The target is a KTSC domain-containing protein from Methylococcaceae.

Target sequence: METFNEVNEISKLRIVFIETLSRQFIAITGCGIYVYLNPVTINELFNRYLNSSVPINVFARQCVRNVVA

Starting nanobody, numbered sequentially along its chain: QVQLVESGGGLVQAGGSLRLSCAASGSIFRIYIMGWYRQAPGKQRELVAAILTDGITNYADSVKGRFTISRGNAKNTVYLQMNSLSVEDTAVYYCAALARERGGPPGYRGIKLYWGQGTQVTVSS

Backbone model:
């Protein structure tokens, strides 16, 4: 019966991930996340974050660097 | 296998303070969120406080300004500092962690919500 709570907690984490990534895009490029990425790609990046041990801010900055390189 | 162990509960007079501790152990790949829920007799379990890996915190309105969640120096440990306690804070307090075990499936399927056994906090007037 804890499946609903798990979904809710993962959703909270996804929101924080998207906000963190957006802040890094704005800081580095001056433009928001959706100028560079579509929702499918954002979901793929979130899944990579979940499978990694890298801190969220470091992961997000690496994503921005990879896009603008 | 992930295990959560709570400590620090007990009996305290109204206006007093307690500090709860929770340590996660076992085959942990990563913890994403740790926090505290509580359940008073005849009530539903409710979120008290949570802390994410980046230090972002979330508190129930009823505890804001009185309770503080923090990370300990030891890995996978969180504390709940509870100040200005009242009888309405009497409950069983449960530690919870959103985490991934080592060797589990990738993506969302490998992430589970783990619970401690609970620790009783009783505030007397």

All structures and binding effects described here are computed predictions, not measurements.

Round 1 makes the mutation P106R in the binder's CDR3, where the proline only grazes target N51. The change is predicted to destabilize the complex, so the starting design remains the parent sequence, the one on which new mutations are made. The variant cannot be placed reliably on the target. Proline restricts the backbone, so its value may lie in shaping the loop.

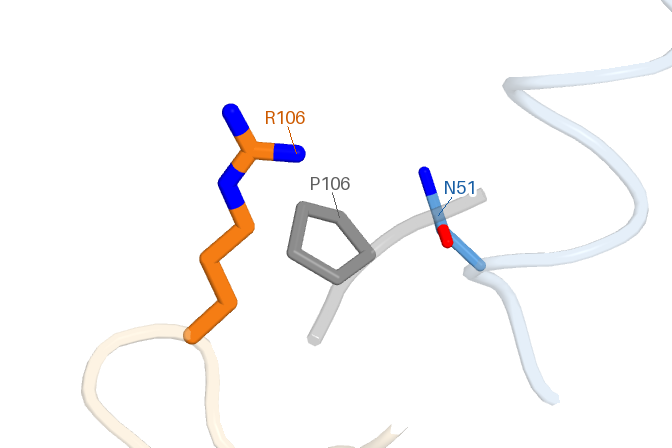
P106R overlaid on the parent's pose near target N51, with the old side chain gray, the new one orange and target residues blue. Here and below, any dashes link polar atoms that lie close in one sampled model; a bond that most other predictions lack is treated as absent in the text.

Round 2 tests G107T at the next position, whose backbone hydrogen-bonds to target N51. Predicted stability is about the same, and the parent sequence stays. The threonine makes no lasting contact, but binder P106 now bonds to N51 through its backbone, one of several shifts that may compensate.

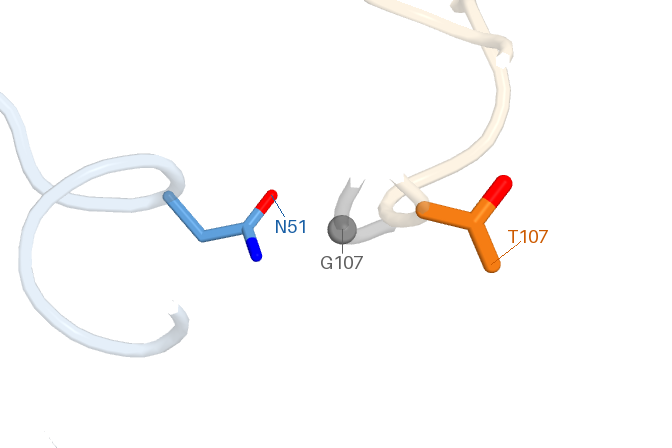
G107T beside target N51.

In round 3, R100T replaces a CDR3 arginine that hydrogen-bonds to target N51 and the backbone of target L50. This is predicted to destabilize the complex and is dropped. No dependable binding pose emerges; threonine is probably too short to reach those partners.

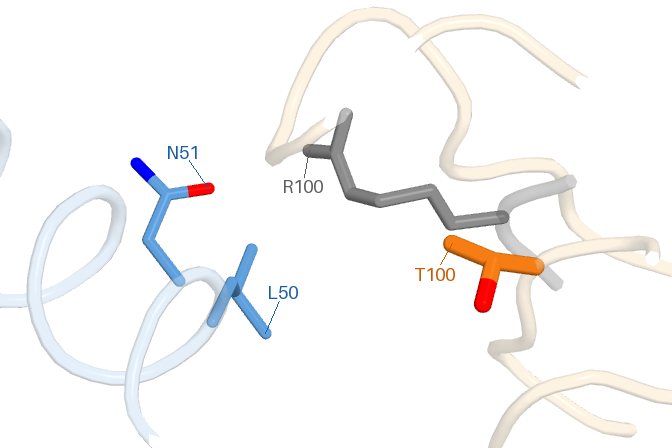
R100T with target L50 and N51.

Round 4 brings L113N. This CDR3 leucine lies against target N5 and E6, and its backbone hydrogen-bonds to E6. The mutation is predicted to destabilize the complex severely and is discarded. The binder's placement becomes uncertain. Asparagine could still offer the backbone bond, so lost nonpolar packing is the likelier cause.

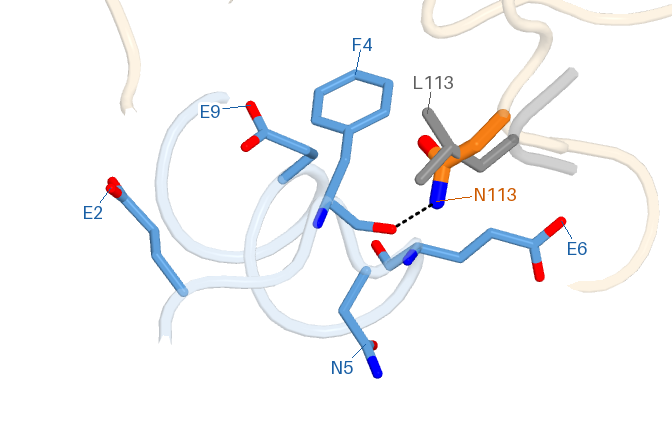
L113N among target E2, F4, N5, E6 and E9.

Round 5 returns to the proline at the edge of target N51 with P106N. The complex is predicted to be destabilized, and proline stays. Asparagine finds no consistent partner. Two different replacements have now cost something at a position with little contact, which supports a role in loop shape.

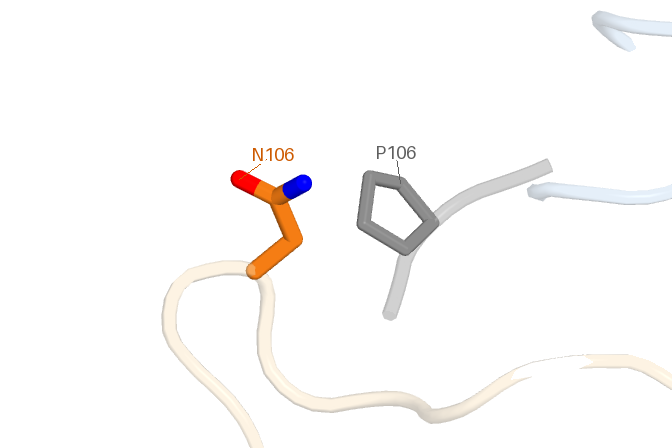
P106N, with the parent overlaid on the new pose and no target residue close enough to draw.

In round 6, Y108H alters a CDR3 tyrosine resting on target I10, F46 and L50. The prediction is essentially unchanged, and the mutation is not adopted. Histidine only brushes I10 and L50, while binder F29 gains contact with target S53. Either that gain compensates or the tyrosine's packing contributes little.

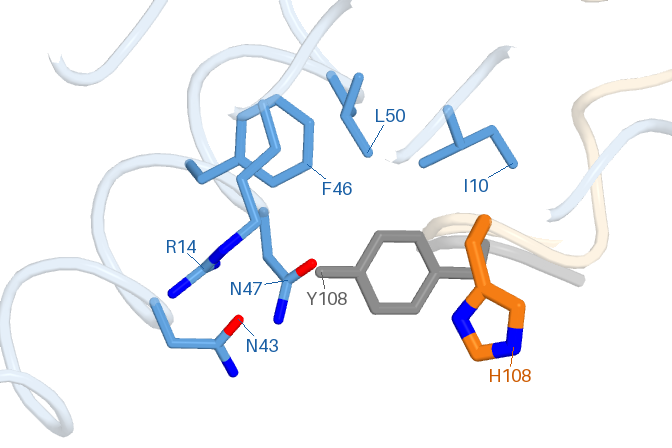
Y108H with nearby target residues, including I10, F46 and L50.

Round 7 introduces L98R in CDR3, where leucine packs against target E9 and I10. Arginine is predicted to destabilize the complex greatly, so the parent sequence stands. No reliable pose is found. Although a nearby glutamate might seem to invite a positive charge, this spot probably needs a compact nonpolar side chain.

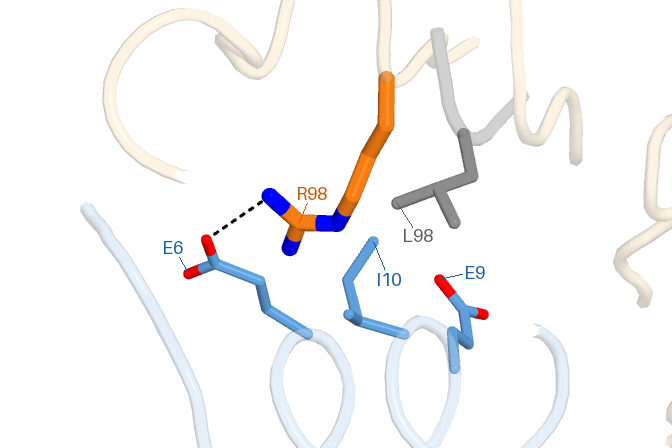
L98R near target E6, E9 and I10.

Round 8 moves to CDR2 with D54P, replacing an aspartate that leans on target I56. Predicted stability holds level, and aspartate is retained. Proline makes no persistent contact, and binder Y108 loses its packing on target I10, suggesting that neither contact is essential.

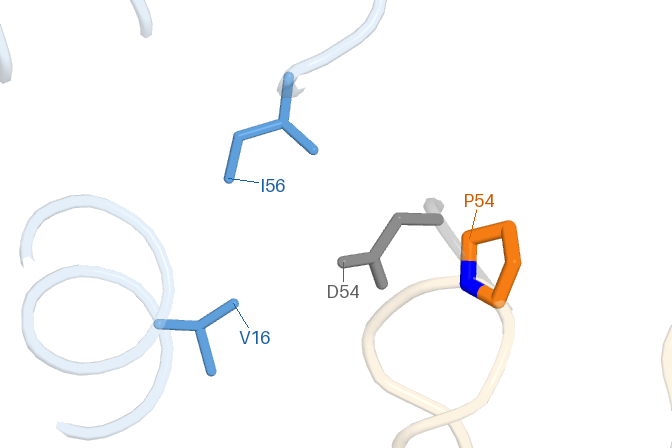
D54P with target V16 and I56.

Round 9 combines I33A, at a CDR1 residue that skims target E9, with D54L, at the aspartate beside target I56. The pair is predicted to destabilize the complex and is set aside. Leucine keeps the I56 contact, alanine has no steady partner, and binder L52 shifts from target V16 to K12. Losing the isoleucine's bulk may matter, but the two effects cannot be separated.

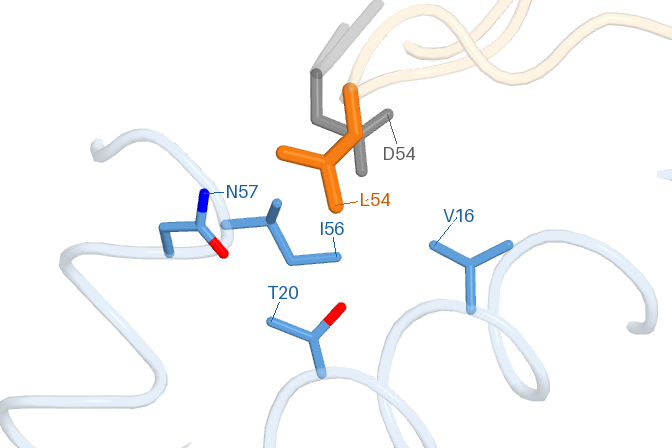
D54L among target V16, T20, I56 and N57.

Round 10 tests Y32I. This CDR1 tyrosine packs against target L13 and L50 and hydrogen-bonds to the L50 backbone. A large destabilization is predicted, and the parent sequence is kept. The variant has no trustworthy pose. Isoleucine is hydrophobic, but it probably lacks the reach and flat surface that a ring offers these leucines.

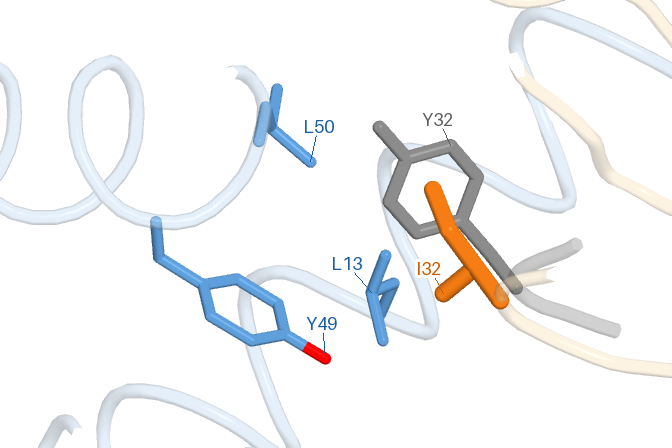
Y32I facing target L13, Y49 and L50.

In round 11, T53P changes a CDR2 threonine in faint contact with target Y49. It is predicted to stabilize the complex, and the variant becomes the parent sequence. Proline packs against target L13 and I56, and binder L98 gains contact with target E6. The nonpolar ring likely suits this hydrophobic patch and may also steady the loop.

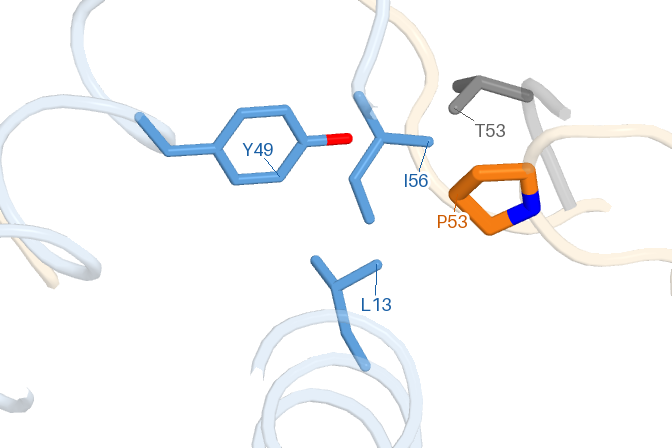
T53P with target L13, Y49 and I56.

Round 12 makes N58D in CDR2, where asparagine just reaches target K12. Predicted stability scarcely moves, so the mutation is not carried forward. Aspartate does form a salt bridge with K12, but the cost of drawing both charges away from water may cancel their attraction.

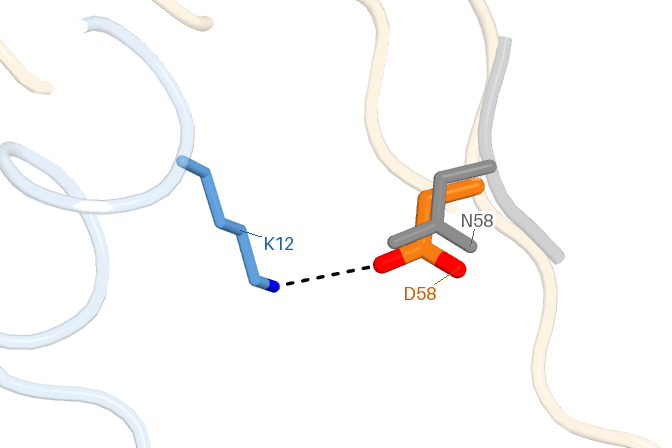
N58D beside target K12.

Round 13 tries R100K at the arginine that bonds to target L50 and N51. Lysine is predicted to destabilize the complex, and arginine stays. The N51 hydrogen bond survives, but the bond to the L50 backbone disappears, as does the contact of binder L98 with target E6. Positive charge alone seems insufficient; arginine's broad guanidinium group can serve both partners at once.

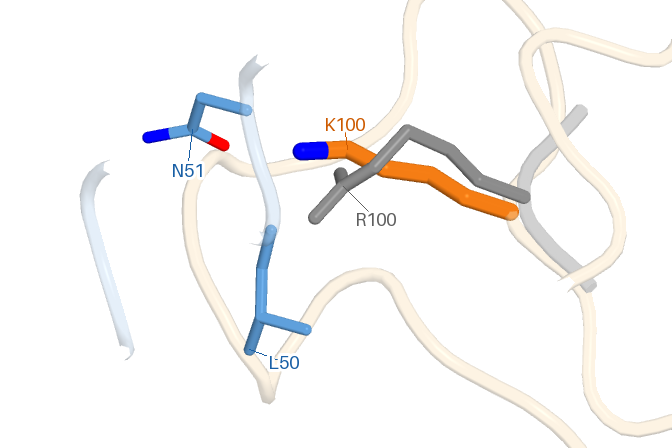
R100K with target L50 and N51.

Round 14 pairs Y32F, at the tyrosine on target L13 and L50, with N58D, near target K12. Together they are predicted to stabilize the complex, and both join T53P in the parent sequence. Phenylalanine gives up the hydrogen bond but packs against target Y49 as well as both leucines, while the aspartate only grazes K12. Since N58D alone made little difference to the same parent, Y32F probably supplies the gain. The ring appears to matter more than its hydroxyl.

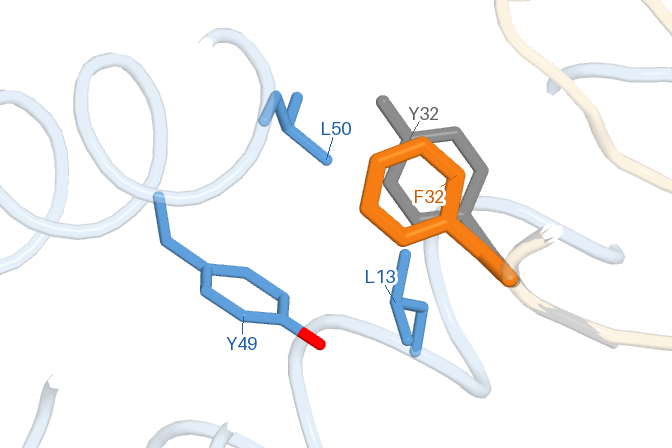
Y32F facing target L13, Y49 and L50.

In round 15, I111L changes a CDR3 isoleucine lying on target I10 and L50. The swap is predicted to stabilize the complex and enters the parent sequence. Leucine touches the same residues, so its contacts alone do not explain the gain. Its different branching may fit better, and among small shifts elsewhere, binder Y37 now reaches target N5.

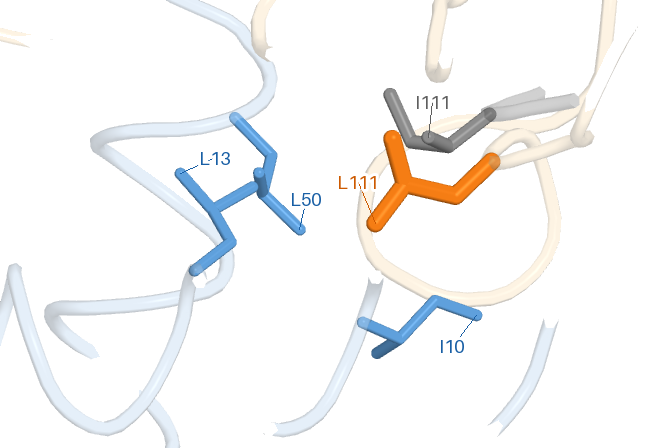
I111L near target I10, L13 and L50.

Round 16 combines L52K, at a CDR2 leucine now resting on target K12, with R100T, at the arginine holding target L50 and N51. The combination is predicted to destabilize the complex strongly and is rejected. No convincing pose results. R100T was already unfavorable alone, and a lysine beside K12 may add charge repulsion, though its share is untested.

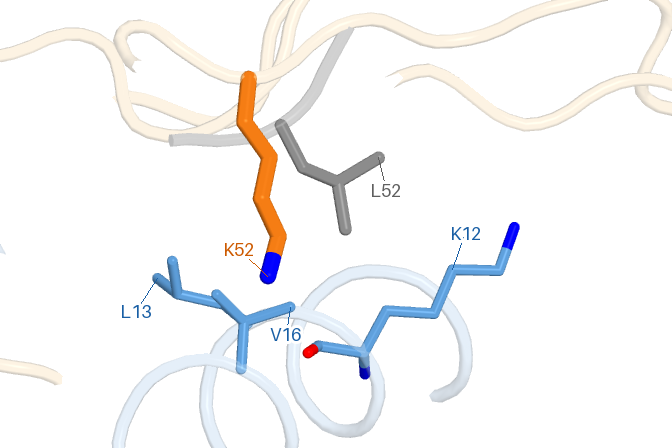
L52K overlaid on the parent's pose, with target K12, L13 and V16.

Round 17 makes R30Y and R100I. In CDR1, R30 packs against target Y49 and S53 and hydrogen-bonds to Y49 and the backbones of target S52 and V54; R100 engages target L50 and N51. These mutations are predicted to destabilize the complex sharply, and both arginines stay. The variant's position is unresolved. Neither replacement is likely to reproduce arginine's hydrogen bonding, but the loss cannot be assigned to either alone.

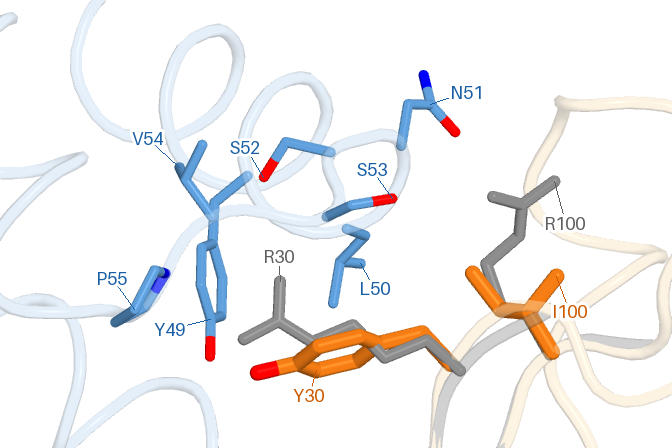
R30Y and R100I overlaid on the parent's pose, along target Y49 through P55.

Round 18 tests F32L with L98Y. Binder F32 sits against target L13, Y49 and L50, and binder L98 against target E9, I10 and L13. The complex is predicted to be greatly destabilized, leaving the parent sequence unchanged. With no reliable pose, the cause could be the lost ring at 32, crowding at 98, or both.

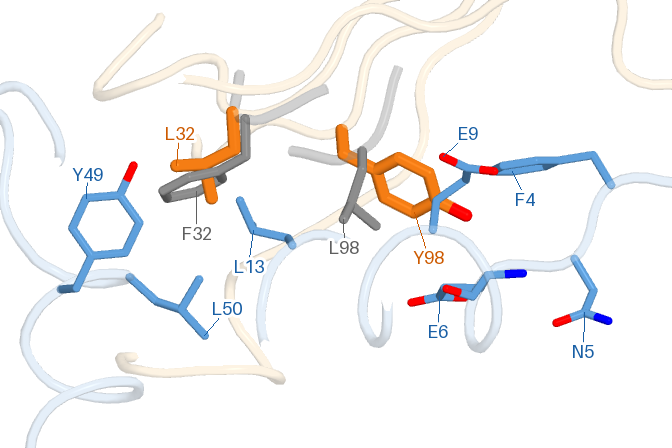
F32L and L98Y with surrounding target residues, including E6, E9, L13, Y49 and L50.

The best design overall carries Y32F, T53P, N58D and I111L. It is predicted to form a far more stable complex than the starting nanobody, and its interface is modelled with confidence.

Final sequence: QVQLVESGGGLVQAGGSLRLSCAASGSIFRIFIMGWYRQAPGKQRELVAAILPDGITDYADSVKGRFTISRGNAKNTVYLQMNSLSVEDTAVYYCAALARERGGPPGYRGLKLYWGQGTQVTVSS

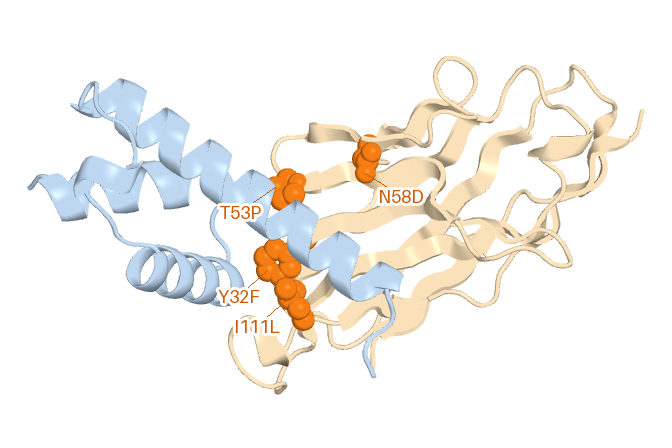
The whole final complex, with the target pale blue, the binder pale orange and the side chains from Y32F, T53P, N58D and I111L as orange spheres.

Against this target, the predictions favor well-fitted nonpolar side chains over the helical surface formed by I10, L13, Y49, L50 and I56. On the binder, that means an aromatic ring at 32, preferably phenylalanine, proline at 53, and leucines at 98 and 111, with another leucine at 113 against target N5, E6 and E9. They also favor arginine at binder position 100 to hydrogen-bond with target L50 and N51, and probably at 30 to engage the backbone of the adjoining target loop. Proline at binder position 106 is worth keeping, apparently for loop shape.

Binder positions 54, 58, 107 and 108 each tolerate the single substitution tried, and the salt bridge from binder D58 to target K12, present in the final model, appears to add little alone. The changes to avoid are charged or polar replacements for the leucines at 98 and 113, aliphatic replacements for the ring at 32, and substitutes for R100, even lysine.